# Designing a helical minibinder against an archaeal PUA domain

The target is a PUA domain-containing protein from a Nitrososphaerales archaeon, and the starting design is a 75-residue helical minibinder.

Target: MKSYTLSKRNVKTIIDRMTKTWPVTPEFNKSIQVRIVEINEHKRLLIFTNLEAIELEGLLIPTLKSTELLQSFPYVEVDQGAVSYICNGADVMRPGIVGWVAFKKGDIVGVRESKYKKFIAIGIALINESDMRGMSKGAVAKNVHYIGDRLWATYKQP

Starting design: MDDFFDAIEKQLPPDLQPAFRALRKEIKKLPPDEAREIFAQLVIDFLEASDEPNPDETRRKVFKRLIKRAKRLKQ

Computed backbone of the complex, before any changes:
């Protein structure tokens, strides 16, 4: 697993991509340094001063460390029966969804549980929310980061 | 499920580790559906404890409560 610091030009490119794709972007000072950790050939971790992001298949995704930021993303809310499956890597399935805000296919969506409203995963919408409304079963969001995955296991727990 | 348990156990204060190890042991004795139920409750309550004034004490109470529930579900 290799680690390095991005060039200033590449930092600017990353921030521009984030600004175009996220509903809100944190403010960064002009001298921000971003460290890269190559997780595998498809995934890398970007470490900013105040947040971390995953780069996966050309998309920049916040991590579960960014609880306040995730409040600004679209979300789906799942019942208690879905929590264990999602926290073992299962995709988010229609039967477990009990609440949501509007989203489109390809959106980054937070996955939160219904009791305390805690985010337990981050997904990529596989369908438009309008199409989800007519579904009785099937996958709604691809699970790309969840409580208990290998990345989460590297976090310092509060 | 094992990655979650391993990560938590490594980072817990030493005085919480015995209760957590006891909880892991009880979960392993359960049938899959009951184990998933206790695991889901653990995840949710562990995360919520971070918002409490004393997260470590709150987590100790969570571990003890879930041990008792796991023992009842086994029966």
């Amino acid at each position: 697993m290799k680690s390095y610091t991005l060039s200033k030009r590449n930092v600017k490119t990353i921030i521009d991509r984030m600004t175009k794709t996220w509903p809100v972007t944190p403010e960064f000072n002009k001298s921000i340094q971003v460290r890269i950790v190559e997780i595998n050939e498809h995934k890398r971790l970007l470490i900013f001063t105040n947040l971390e992001a995953i780069e996966l298949e050309g998309l920049l995704i916040p991590t579960l460390k960014s609880t306040e930021l995730l409040q600004s993303f679209p979300y789906v809310e799942v019942d208690q029966g879905a929590v264990s499956y999602i926290c073992n890597g299962a995709d988010v399935m229609r039967p477990g969804i009990v609440g949501w805000v509007a989203f489109k296919k390809g959106d980054i969506v937070g996955v939160r549980e219904s009791k305390y409203k805690k985010f337990i995963a981050i997904g990529i919408a596989l369908i438009n929310e309008s199409d989800m409304r007519g579904m009785s079963k099937g996958a709604v969001a691809k699970n790309v980061h969840y409580i208990g995955d290998r990345l989460w296991a590297t976090y310092k727990q509060p | 499920m094992d990655d979650f348990f391993d990560a938590i156990e490594k980072q817990l204060p030493p005085d919480l580790q015995p209760a957590f190890r006891a909880l892991r042991k009880e979960i392993k004795k359960l049938p899959p559906d009951e184990a998933r139920e206790i695991f889901a409750q653990l995840v949710i309550d562990f995360l919520e404890a971070s918002d409490e004034p004393n997260p470590d004490e709150t987590r100790r109470k969570v571990f003890k409560r879930l041990i008792k529930r796991a023992k009842r579900l086994k029966q």

Binder helix 1 sets F4, A7 and I8 around target W152, while Q11 hydrogen-bonds to the backbone of target Y155 and Q157. On helix 3, binder R36, F39 and A40 lie along the target helix carrying S84, and V43, I44 and L47 cover a surface including target V83, Y116 and I147. Binder D3 forms a salt bridge with target R150, as E48 and D51 do with target K118.

All structures and effects here are computed predictions, with no binding measurements behind them. Mutations are always in the binder, and each variant is built on and compared with the template, the best design so far.

## M1Q/Q11F

M1Q/Q11F is predicted to be deleterious. Binder Q1 keeps the hydrogen bond to target N88, which needs only its backbone. F11 rests against target K156 and P158 but cannot make the glutamine's hydrogen bonds to the target backbone, plausibly the greater cost.

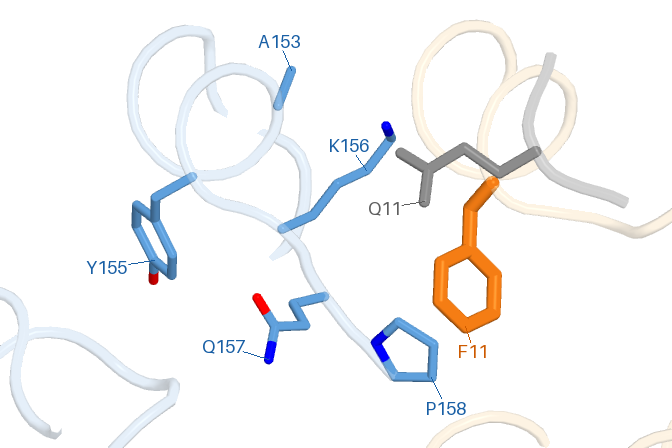
Q11F near target Y155, K156, Q157 and P158, with the old side chain gray, the new one orange and target residues blue. Dashes in these pictures mark polar contacts in a single prediction; the description keeps to bonds found in a majority of the models.

## A40D/E48D

Predicted affinity is much lower with A40D/E48D. Binder D40 gains hydrogen bonds to target S84, but puts a charge where a methyl group met target V83, which may outweigh them. The shorter D48 stays against target Y116 without reaching K118.

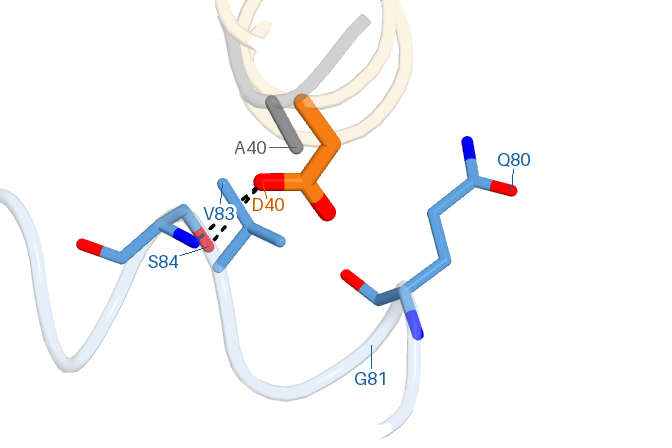
A40D beside target Q80, V83 and S84.

## F4Y/D45S

F4Y/D45S ranks far worse, and the binder cannot be placed reliably. Binder F4 sits against target I147, G148 and W152, where an added hydroxyl may not fit. D45 only grazes target K115 and Y116 in the template, but its share is unresolved.

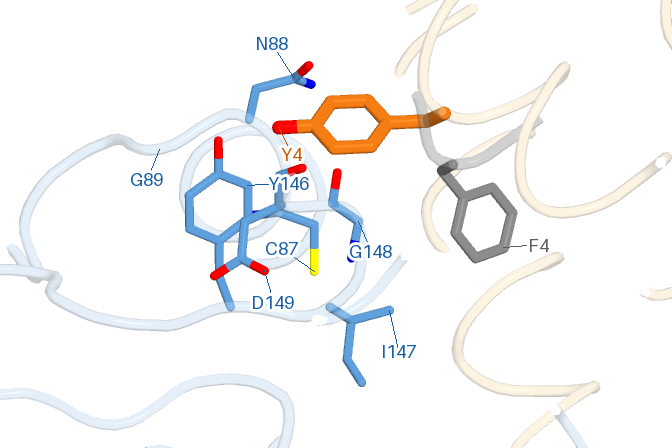
F4Y overlaid on the earlier design's pose, near target I147 and G148.

## F4I/I44W

F4I/I44W is predicted to be severely damaging, leaving the binding mode uncertain. Isoleucine removes the flat ring at binder position 4, while tryptophan may crowd the space that I44 occupies among target V83, E113 and Y116. Either could be responsible.

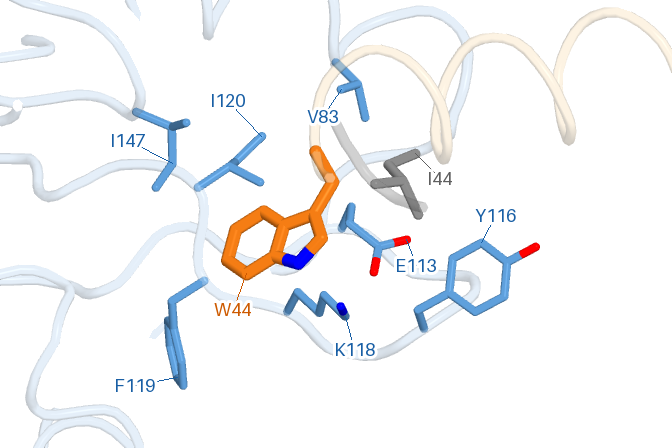
I44W among target V83, E113, Y116 and I120.

## R36H/S50W

R36H/S50W is expected to reduce affinity sharply. Binder H36 hydrogen-bonds to target S84 instead of Y85, and W50 leans on target P158, which serine hardly reached. Binder V43 shifts from target I147 to V83. These modest changes do not explain so large a drop.

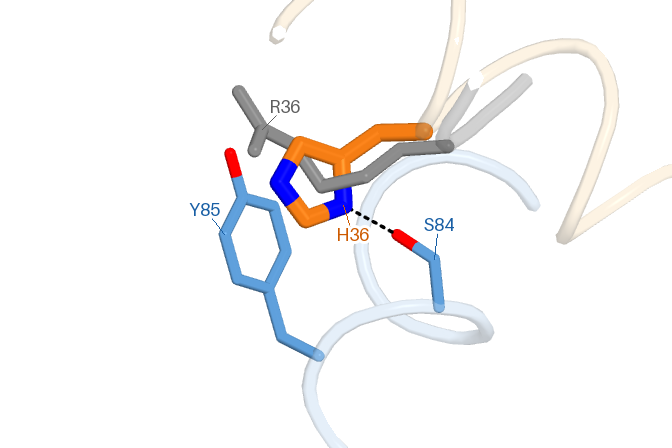
R36H next to target S84 and Y85.

## D3S/V43D

D3S/V43D is predicted to be strongly deleterious, and no dependable complex emerges. Binder S3 cannot form a salt bridge with target R150. The likelier problem is D43, which would bury a carboxylate where valine meets the nonpolar target I147.

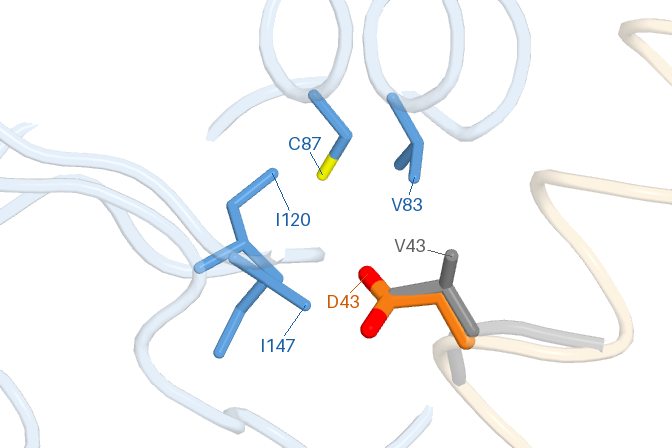
V43D superimposed on the earlier design's pose, near target V83, C87 and I147.

## D45Q/L47E

With D45Q/L47E, predicted affinity falls steeply and the binder's placement is unclear. Binder position 45 is peripheral, whereas L47 lies against target I147 and K118. Glutamate might seem to suit the lysine, but the leucine probably supplies nonpolar contact that a charged group cannot replace.

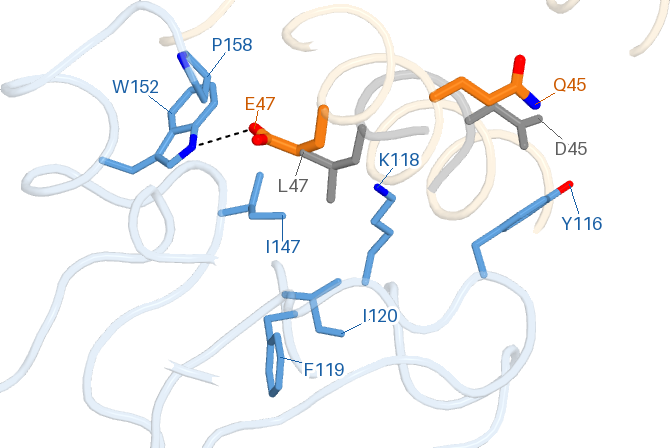
L47E and D45Q with target Y116, K118 and I147.

## R36N/A40G

R36N/A40G is expected to enhance affinity. Binder N36 gives up the arginine's contact with target Y85 and hydrogen-bonds through its backbone to target S84. G40 only brushes target V83 and S84, while binder V43 now reaches V83. Smaller side chains may let the two helices settle together, though neither mutation is tested alone. This variant becomes the template.

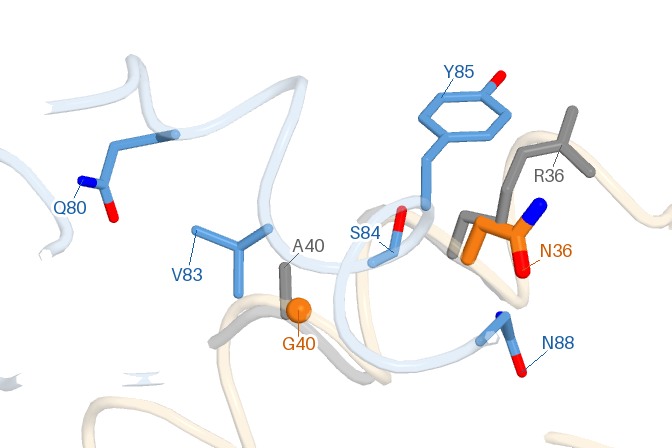
R36N and A40G facing target V83, S84, Y85 and N88.

## F39I/G40M

F39I/G40M ranks far below the new template and yields no trustworthy complex. Isoleucine replaces the binder ring that covers target S84 and C87. Methionine adds bulk where the helices pass closely, and may push them apart.

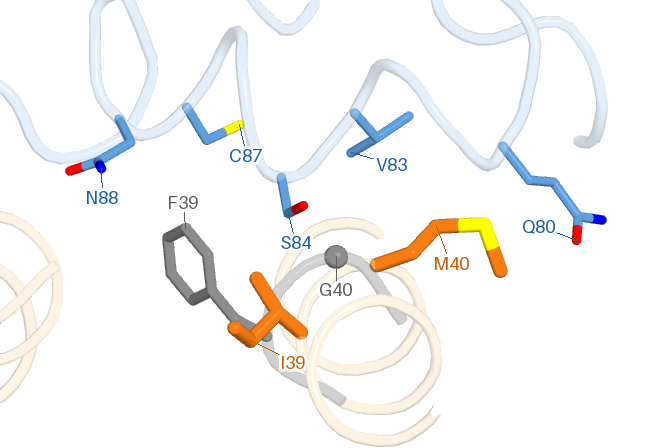
F39I and G40M near target V83, S84 and C87.

## I44H/L47T

I44H/L47T is predicted to be highly damaging. Binder H44 retains target Y116 but loses V83, E113 and K115. T47 hydrogen-bonds to target K118 but leaves I147. The binder shifts and helix 1 sheds contacts too, suggesting that nonpolar side chains here help position the whole interface.

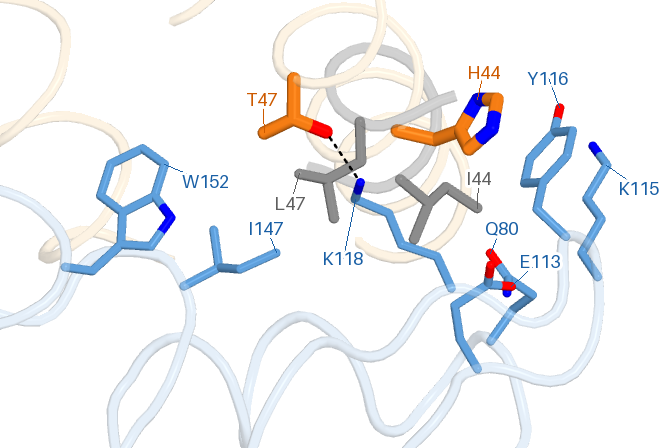
I44H and L47T with target E113, Y116, K118 and I147.

## F4L/N36I

Predicted affinity is far lower for F4L/N36I. Binder L4 touches the same target residues as phenylalanine, and I36 keeps the backbone hydrogen bond to target S84 while adding contact with Y85. Binder I8 and Q11, however, no longer rest against target Q157. Helix 1 may sit less well without the ring, though the contacts leave the cause open.

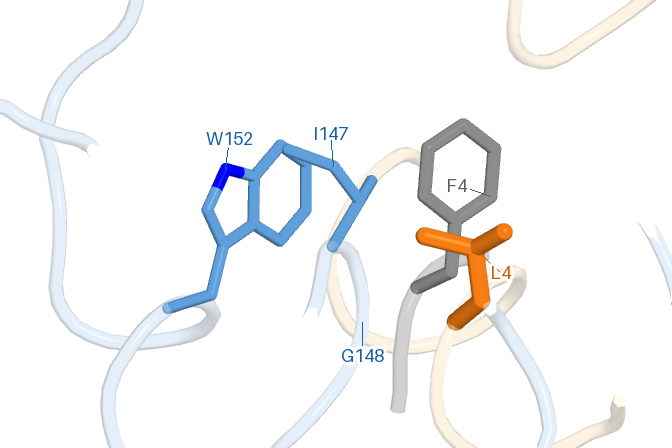
F4L against target I147, G148 and W152.

## V43A/E48R

V43A/E48R ranks worse. Binder A43 scarcely reaches target V83 and I147, both of which valine covers, so lost nonpolar contact is a reasonable explanation. R48 stays on target Y116 but replaces the salt bridge to K118 with a like charge nearby.

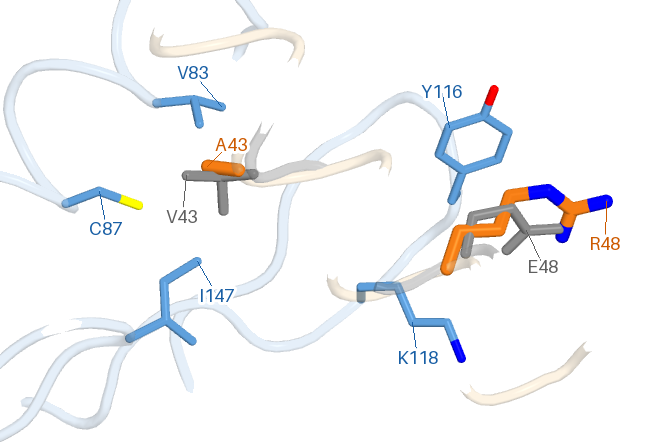
V43A and E48R with target V83, Y116, K118 and I147.

## N36T/V43T

A large drop in affinity is predicted for N36T/V43T. Binder T36 touches target S84 and Y85 but lacks the backbone hydrogen bond. T43 keeps target I147 and loses V83, and binder L47 leaves target K118. Threonine resembles valine in shape, so its polarity may be the difficulty at position 43.

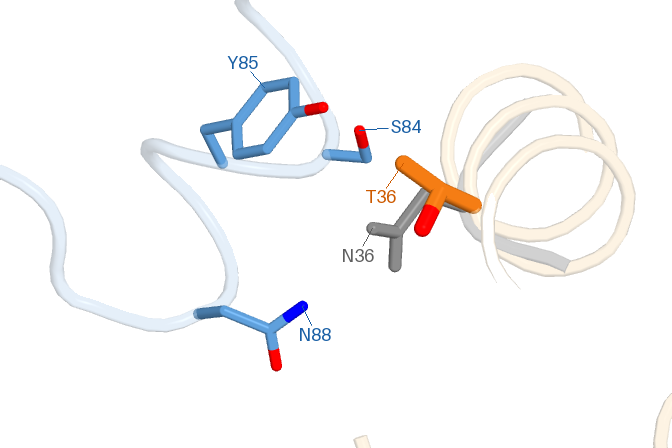
N36T beside target S84, Y85 and N88.

## A7K/D51P

A7K/D51P is predicted to be very deleterious, with no reliable binding geometry. Lysine puts a long, charged chain where binder A7 meets target A153. Proline removes the salt bridge from binder D51 to target K118 and may distort the end of helix 3.

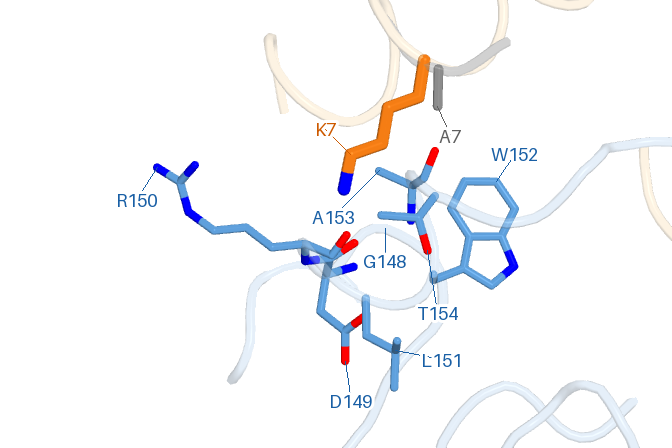
A7K laid over the earlier design's pose, near target R150, W152 and A153.

## I44V/E48H

I44V/E48H is predicted to be beneficial. Binder V44 keeps the isoleucine's contacts with target V83, E113, K115 and Y116 using less bulk. H48 rests on Y116 without the salt bridge to K118, which therefore appears dispensable. Meanwhile binder D45 gains a salt bridge to target K115, perhaps through a closer fit. Both mutations carry forward into the template.

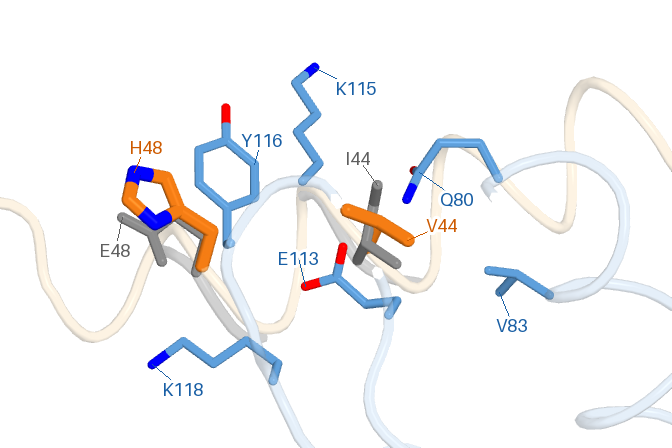
I44V and E48H with target V83, E113, K115, Y116 and K118.

## A7M/R59H

A7M/R59H is expected to reduce affinity. Binder M7 extends beyond target A153 to W152 and Q157, but H59, on helix 4, loses the arginine's hydrogen bond to the backbone of target P158. That loss, or crowding at position 7, may outweigh the added contact.

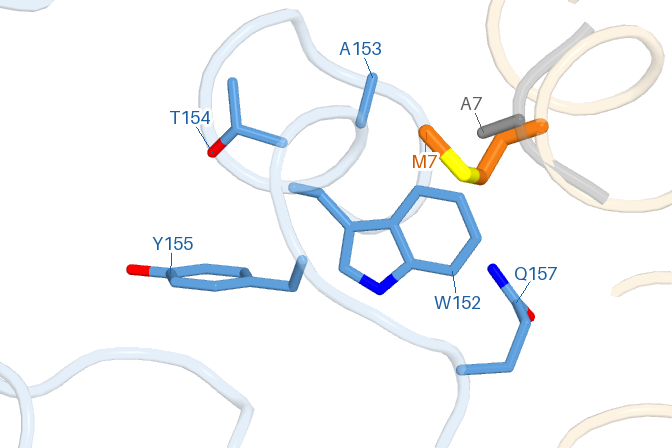
A7M alongside target W152, A153 and Q157.

## D3I/F46Y

D3I/F46Y is predicted to be neutral, and the template stands. Binder D3 makes only glancing contact in this template, and I3 lies against target R150. Y46 just grazes target Q157, where phenylalanine had no consistent partner. Both positions seem marginal to the interface.

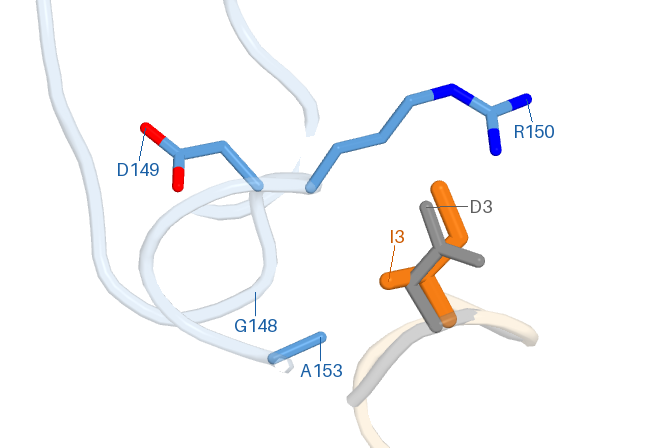
D3I near target G148, R150 and A153.

## The final design

The best design carries R36N/A40G/I44V/E48H. It ranks better than the start, and its interface is predicted with confidence.

Final design: MDDFFDAIEKQLPPDLQPAFRALRKEIKKLPPDEANEIFGQLVVDFLHASDEPNPDETRRKVFKRLIKRAKRLKQ

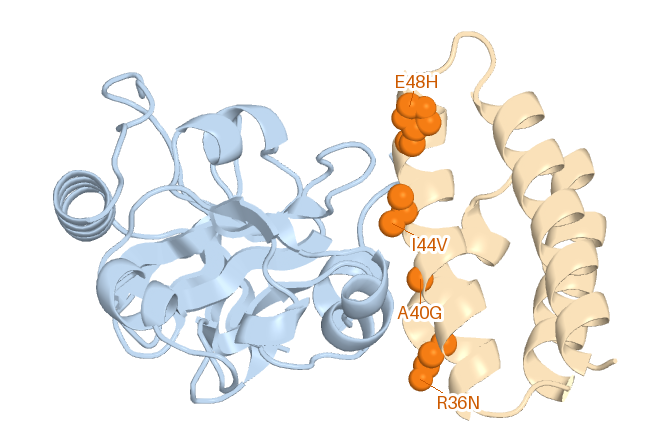
The final complex, with the target pale blue, the binder pale orange and side chains that differ from the start as orange spheres.

## What the target wants

Because the mutations come in pairs, preferences at single positions are inferences. The predictions favor a nonpolar center: binder F4 against target I147, G148 and W152, I8 against W152, and F39 against S84 and C87. On the same surface, binder V43 and V44 meet target V83, and L47 meets I147. Every variant with a polar or charged residue at 43, 44 or 47 ranks far worse, as does every variant replacing F4 or F39.

Where the binder passes close to the target, compact side chains are favored: alanine at 7, asparagine at 36, glycine at 40 and valine at 44. In the final model, binder N36 also hydrogen-bonds to target N88.

At the rim, the predictions favor keeping binder Q11 and R59, which hydrogen-bond to the target's C-terminal backbone, and D45 and D51, which pair with target K115 and K118. Histidine suits binder position 48, beside target Y116, and positions 3 and 46 appear to allow some variation. The changes to avoid are added bulk at the close approaches, polar groups in the center and proline in an interface helix.